# Nanobody design review: probable chorismate pyruvate-lyase

The target is a probable chorismate pyruvate-lyase from Alteromonadales.

Target sequence: MAQTAHLNPKLHEWLFDKSSLTARLSEDTTRFQVQVLREGIAKLAPHEQSFFATDTNMHSREVILICDGVPQVYARTLIPEETLAYADHQLAKLGATSLGAVLFQSPEMTRSDIEATYFNPDSALHTLSQQLGQPTQKRLWARRSIFKLATHPLMVAEYFLPAATAYK

Starting nanobody, numbered sequentially along the chain: EVQLVESGGGLVQTGDSLRLSCAASGSDISEDLVAWFRQAPGKQRELVARVFGNGSAGYADFAKVRFTISRDTAKQTVYLQMSSLRPEDTAVYYCAVLRDLEAYWGQGTQVTVSS

Here is the predicted structure of the unmutated complex.
């Protein structure tokens, strides 16, 4: 995709950083907070069905990552029920406190190439940004990866809100 | 698919109070972010208030003192209590739910405040 070749170098670096975004944000933050917007059973969109087995129960978790009172990232995770069960077992075995820790500590983890995309004004992401006190008419960027913990897939999508460091 | 219906709008006088309701059907919105927006003629739609599933609320500056957002999960309804209404509050008021990065809007309810 030639469109990403013309991005501001800082934005490009943030979009394609393969490390944990949560860990990266928290390193320079005095007060790091996670605000859960929604967590529960979800259904796959048609285009998502090619990544996961049909008829599996899906769990979604939607959160806002807040750095020193400033929302920076909206994150959406789609997890099949079987993947969640396996991840819970790994949390206990590894002594980890979060799914992010399991993913980045496990030798069984693999990750697809990061896919980047953008949203023009009037998108649902802009509506969310306005709800969080960050209205904008500028394009907003996001990234998506398919992770596999052993053979168990999940999807993580991370959306950079207008106040995110990636845009500064 | 969630469906939202606003009600409670009408013609009132400066200084009056009014309570708007946003009733949800088709799915449970108890854990969703729900927001009220308004749009006056010739202006852009603007945030009035929002409430997270955990009950935490936020307000636009013009609404902080005069408006209160609340949720009744048993009735699947979100309310906007408006007090000390002014002519500049005249607008169509919309509620919205954001879920899985998709926005669901109601049809709107008209509030008109006369002097």
């Amino acid at each position: 995709m030639a469109q990403t070749a013309h991005l501001n170098p800082k934005l490009h670096e943030w979009l394609f950083d393969k490390s944990s975004l949560t860990a990266r944000l928290s390193e320079d933050t005095t007060r790091f907070q996670v605000q859960v917007l929604r967590e529960g059973i979800a259904k796959l969109a048609p285009h998502e069905q090619s990544f996961f087995a049909t008829d599996t129960n899906m769990h979604s978790r939607e959160v806002i990552l807040i750095c020193d009172g400033v929302p920076q990232v909206y994150a959406r995770t789609l997890i099949p029920e079987e993947t969640l069960a396996y991840a819970d077992h790994q949390l206990a075995k590894l002594g980890a406190t979060s799914l992010g820790a399991v993913l980045f500590q496990s030798p069984e983890m693999t990750r697809s190439d990061i896919e980047a995309t953008y949203f023009n004004p009037d998108s649902a992401l802009h509506t969310l940004s306005q709800q969080l006190g960050q209205p904008t008419q500028k394009r907003l960027w996001a990234r998506r990866s398919i992770f596999k913990l052993a053979t168990h897939p999940l999807m993580v999508a991370e959306y950079f809100l207008p106040a995110a460091t990636a845009y500064k | 698919e969630v469906q939202l219906v606003e009600s409670g709008g009408g013609l009132v006088q400066t200084g009056d109070s009014l309570r708007l309701s946003c009733a949800a059907s088709g799915s449970d919105i108890s854990e969703d972010l729900v927001a009220w927006f308004r749009q006056a003629p010739g202006k852009q739609r603007e945030l009035v208030a929002r409430v997270f599933g955990n009950g935490s609320a936020g307000y636009a500056d013009f609404a902080k003192v005069r408006f209160t957002i609340s949720r009744d999960t048993a009735k699947q309804t979100v309310y906007l209590q408006m007090s000390s209404l002014r002519p500049e509050d005249t607008a169509v008021y919309y509620c919205a739910v954001l879920r899985d990065l998709e926005a669901y809007w109601g049809q709107g309810t008209q509030v008109t405040v006369s002097s």

All structures and outcomes described here are computed predictions, and none has been checked by experiment.

## 1. D100R

This mutation reverses a charge in the binder's CDR3. The starting design has no reliable placement on the target, so the partners of D100 are unknown. The mutant is a poorer predicted binder. Its placement is also uncertain, leaving no contacts to explain the result, and D100 stays.

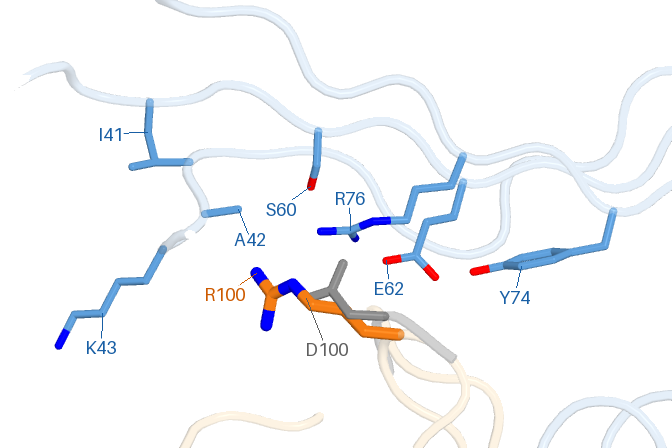
D100R near target E62 and R76, with the old side chain in gray, the new one in orange and target residues in blue. In every panel, a dashed line is a polar contact in that particular model; only those that persist from model to model count as bonds in the text.

## 2. A35P

Proline replaces A35 at the end of the binder's CDR1, where no contacts can be assigned. The mutation is predicted to impair binding and is dropped. The complex remains unresolved, though proline's rigid backbone and lack of an amide hydrogen could disturb the local fold.

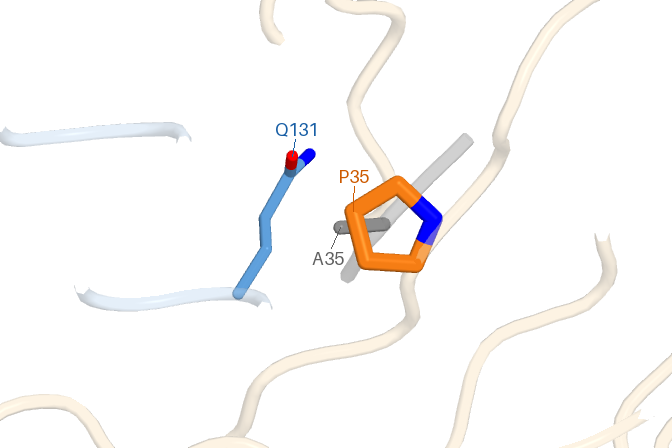
A35P beside target Q131.

## 3. D32N and D100E

The binder loses a charge in CDR1 and lengthens an acidic side chain in CDR3, at two positions without known partners. Together the mutations are predicted to impair binding. There is no dependable structure to explain why, and both aspartates are retained.

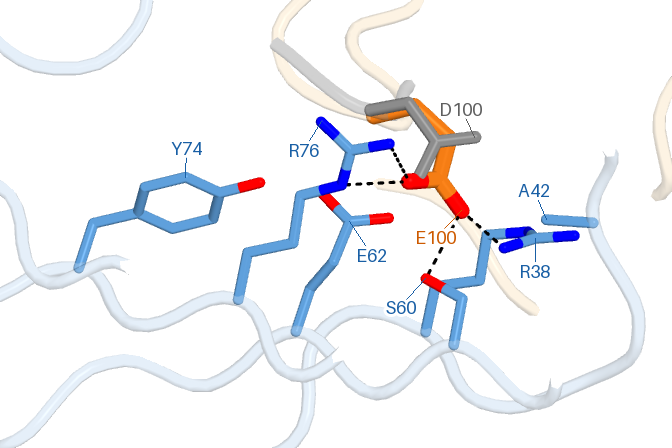
D100E with target R38, E62 and R76.

## 4. R99S

A small, neutral serine replaces the binder's R99, a CDR3 residue whose contacts are undefined. The result is a poorer predicted binder. The model offers no trustworthy interface to account for it, and the starting sequence remains the working design.

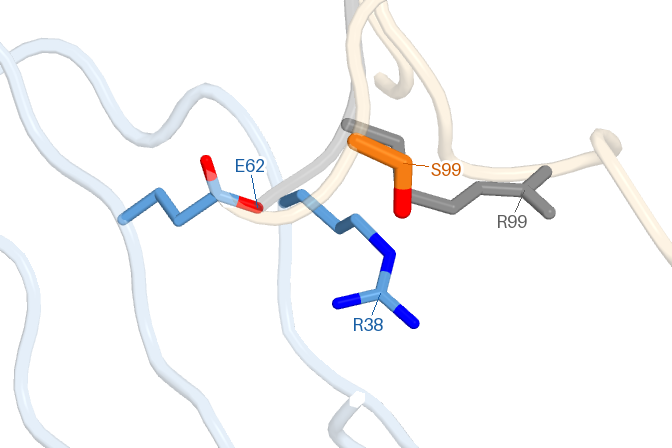
R99S near target R38 and E62.

## 5. L33F and S56D

This mutant adds an aromatic ring to CDR1 and a negative charge to CDR2. Neither original residue has identifiable target contacts. The pair is predicted to improve binding greatly, and the mutant becomes the working design.

The nanobody now adopts a well-defined position. Its F33 lies against target L37, on a strand, and L128, Q131 and L132, on a helix, while its D56 makes no consistent contact. Burying a ring in this leucine-rich patch is a plausible source of the gain, although neither mutation is tested alone.

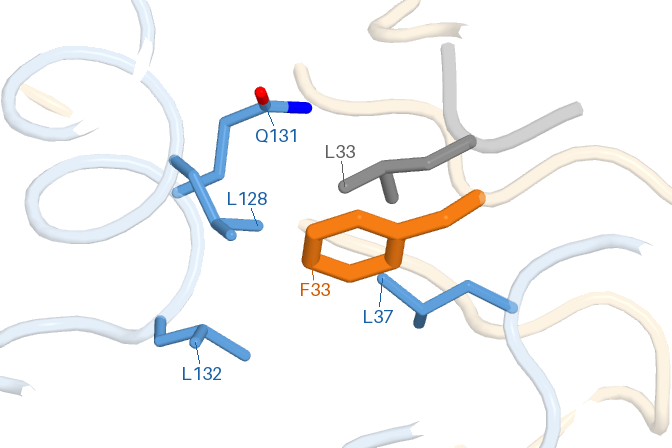
L33F among target L37, L128, Q131 and L132.

## 6. F52M and D100N

Binder F52, in CDR2, rests against target Q35, L37 and L132. Binder D100 forms salt bridges with target R38 and R76 and hydrogen bonds with S60 and the K43 backbone. Its own backbone bonds to target E62, despite their like charges. The mutations remove the ring at 52 and the charge at 100.

This is a far poorer predicted binder and is set aside. The defined binding mode disappears. Asparagine cannot form the salt bridges, which may matter, but the flexible methionine could also be responsible.

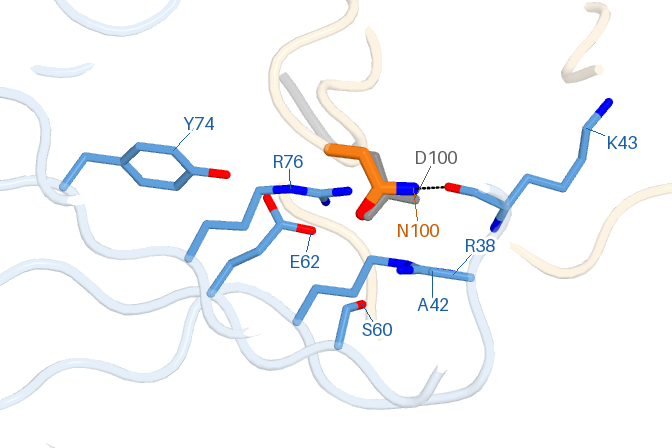
D100N with target R38, K43, S60, E62 and R76.

## 7. E31L, R50L, D100E and Y104D

These mutations span all three CDRs. Binder E31, R50 and Y104 only graze target L37, Q131 and K43, respectively, whereas D100 holds the salt bridges. The combination is predicted to impair binding severely, and none of it is kept. The mutant cannot be placed reliably. A longer acid at 100 might misalign the polar network, but the individual effects cannot be separated.

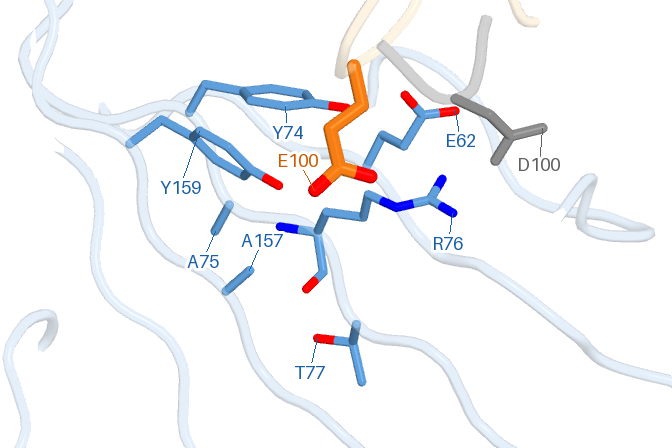
D100E near target E62, Y74 and R76, with the mutant laid onto the working design's pose.

## 8. A35G

Binder A35 sits against target Q131, and glycine removes its methyl group. The mutant is a far better predicted binder and becomes the working design.

G35 itself hardly reaches target Q131, but other binder residues gain contacts. The F33 backbone now hydrogen-bonds to Q131, R50 settles against the same glutamine, and L98 meets target T127. Removing the methyl probably gives Q131 room and lets the target helix sit more snugly against the nanobody.

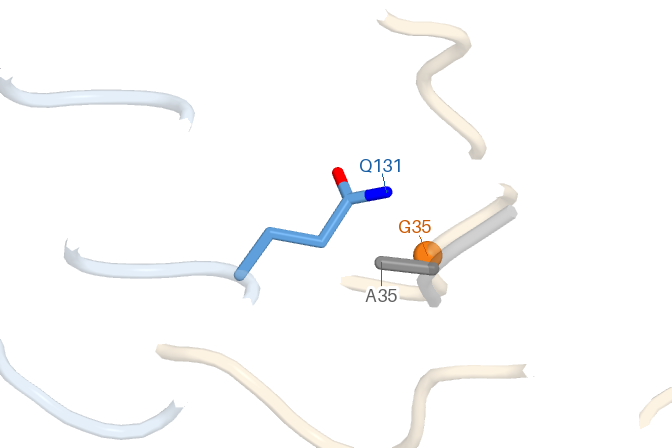
A35G beside target Q131.

## 9. F52Q

Glutamine replaces the binder ring that contacts target Q35, L37 and L132. The mutation is predicted to impair binding sharply, so F52 stays. No clear binding mode survives. A long, flexible side chain ending in an amide may be a poor match for this largely nonpolar spot.

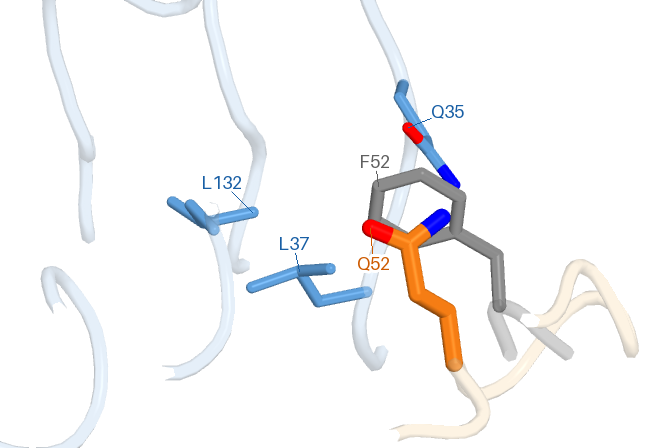
F52Q with target Q35, L37 and L132.

## 10. G35I

Binder G35, in marginal contact with target Q131, becomes a branched, hydrophobic isoleucine. The mutant is a much poorer predicted binder, and glycine is retained. The complex is no longer well defined. Since even alanine fares worse than glycine, crowding of target Q131 is a likely cause.

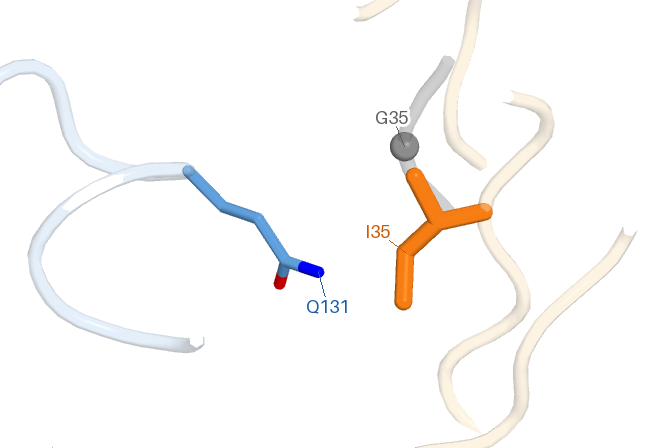
G35I beside target Q131.

## 11. G35R and D100F

Arginine replaces the binder glycine next to target Q131, and phenylalanine replaces the aspartate paired with target R38 and R76. The mutations are predicted to impair binding heavily and are dropped. The model finds no convincing placement. Crowding at 35 and lost charge pairing at 100 could each contribute.

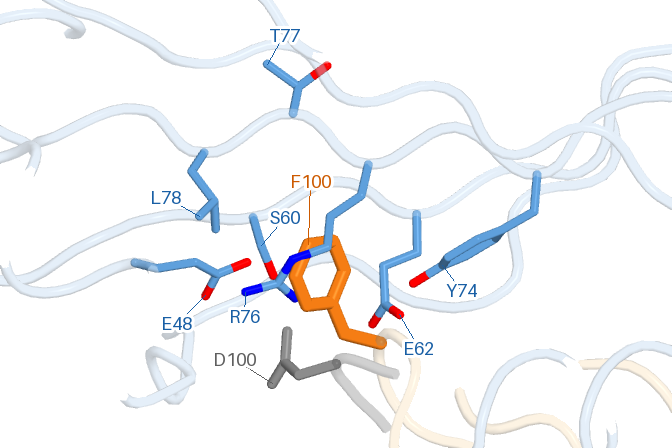
D100F near target S60, E62 and R76, with the mutant superimposed on the working design's pose.

## 12. R50L

Binder R50, in CDR2, lies against target Q131, and leucine makes it shorter and uncharged. This gives a far poorer predicted binder, so R50 remains. The mutant's position on the target is uncertain. Leucine may lack the reach and hydrogen-bonding ability that suit arginine to the end of the target helix.

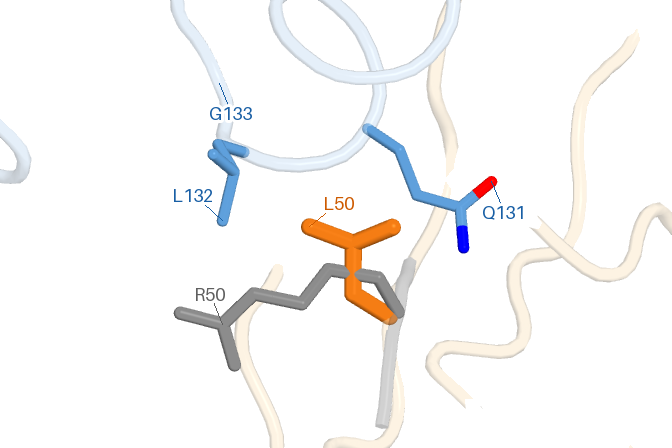
R50L near target Q131, L132 and G133, with the mutant laid onto the working design's pose.

## 13. L98F

Binder L98, in CDR3, contacts target T127 and L128. Phenylalanine offers a larger, flatter hydrophobic surface. The mutation is predicted to improve binding and joins the working design.

F98 keeps target L128, gives up T127 and reaches L37, Y74 and A124. The ring probably fills the space between helix and strands more fully. The surrounding loop also adjusts: binder A103 meets target A124, binder L101 trades target F119 and A124 for R76, and binder D100 loses its hydrogen bond to target S60.

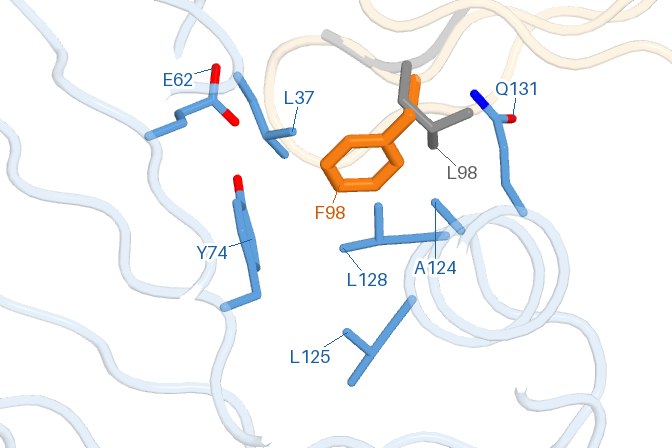
L98F among target L37, Y74, A124 and L128.

## 14. F52T, N54R, L101M and Y104Q

In the binder's CDR2, F52 contacts target Q35, L37 and L132, and N54 brushes target Q35. In CDR3, L101 contacts target A45, Y74, R76 and Y159, and Y104 just reaches target K43. The mutant is a better predicted binder, and all four mutations are carried forward.

T52 retains target Q35 and L37, while R54 lies against target V36. M101 fits among target Y74, F119, L125 and Y159, and Q104 has no persistent partner. Elsewhere, binder E31 gains a salt bridge to target R38, R45 hydrogen-bonds to target Q130 through its side chain instead of its backbone, and R50 loses its packing against target Q131.

Compact threonine may suit the target strand, and pliable methionine the aromatic-rich pocket, but no single mutation can be credited. In this combination, position 52 does not need a ring.

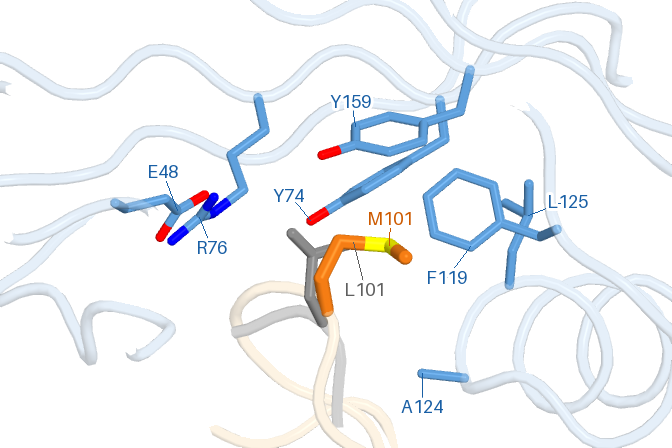
L101M among target Y74, F119, L125 and Y159.

## 15. F33W

Binder F33 nestles among target L37, L128, Q131 and L132, with a backbone hydrogen bond to Q131. Tryptophan enlarges its ring system. The mutation is predicted to impair binding greatly and is not kept. The binding mode becomes unclear, suggesting that the patch accommodates a phenyl ring but has too little room for an indole.

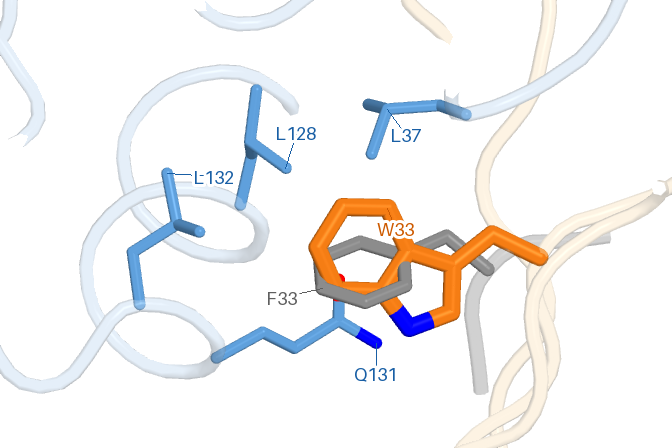
F33W with target L37, L128, Q131 and L132.

## 16. S27D, G35R, T52S and A103D

In the binder, S27 of CDR1 has no lasting target contact and G35 skims target Q131. T52 meets target Q35 and L37, and A103 rests on target A124 and T127. The mutant is a far poorer predicted binder, leaving the working design unchanged.

No reliable complex emerges. Bulk at 35 is a suspect, given the earlier mutants, but losing a methyl at 52 or pressing a charge against the helix at 103 may also hurt.

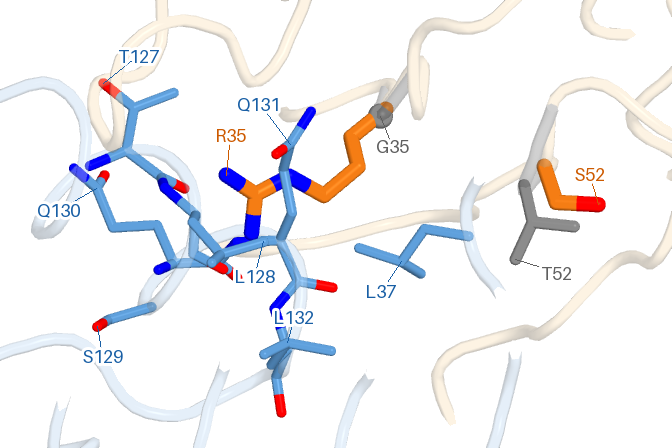
T52S and G35R near target L37, L128, Q131 and L132, with the mutant superimposed on the working design's pose.

## The final design

The best design is mutant 14, a far better predicted binder than the start, with a confidently modelled interface. It carries L33F, A35G, F52T, N54R, S56D, L98F, L101M and Y104Q.

Final sequence: EVQLVESGGGLVQTGDSLRLSCAASGSDISEDFVGWFRQAPGKQRELVARVTGRGDAGYADFAKVRFTISRDTAKQTVYLQMSSLRPEDTAVYYCAVFRDMEAQWGQGTQVTVSS

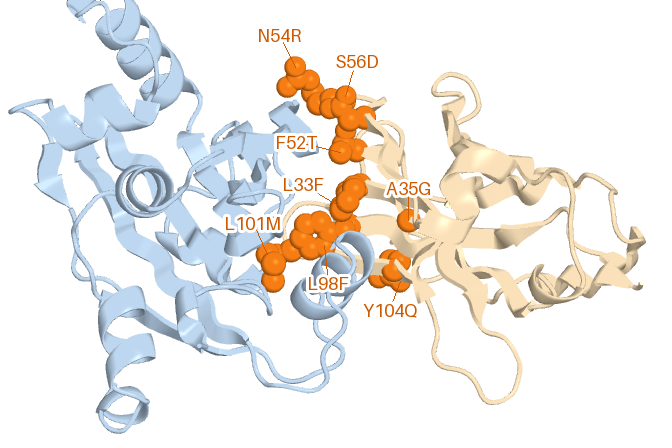
The final complex, with the target in pale blue, the binder in pale orange and side chains that differ from the start as orange spheres.

## What this target wants from a binder

The predictions favor closely fitted hydrophobic side chains where the target's A124–L132 helix meets its strands. Binder F33 covers target L37, L128 and L132, and F98 contacts target Y74, A124 and L128. M101 extends this surface toward target F119 and Y159, although its individual benefit is untested.

Around target Q131, they favor space at binder position 35. Glycine beats alanine and isoleucine, and proline also fares poorly. Arginine is preferred to leucine at 50, where in the final model it hydrogen-bonds to the target's Q131 backbone and touches L132. The binder's framework residues F37, R45, L47 and W105 also line the helix.

The modelled polar contacts favor acids facing the target's arginines. Binder D100 pairs with target R38 and R76 and again bonds to S60 in the final model, while binder E31 also pairs with R38. Every mutant that replaces D100 is a poorer predicted binder, though only D100R is tested alone. Binder R99, preferred to serine in the starting design, ends up hydrogen-bonded to the target's I41 backbone.

Along the target strand, binder G53 makes a backbone-to-backbone hydrogen bond with L37, and position 52 accommodates phenylalanine or, with its accompanying mutations, threonine. The predictions argue most clearly against glutamine at 52, tryptophan at 33, leucine at 50 and added bulk at 35.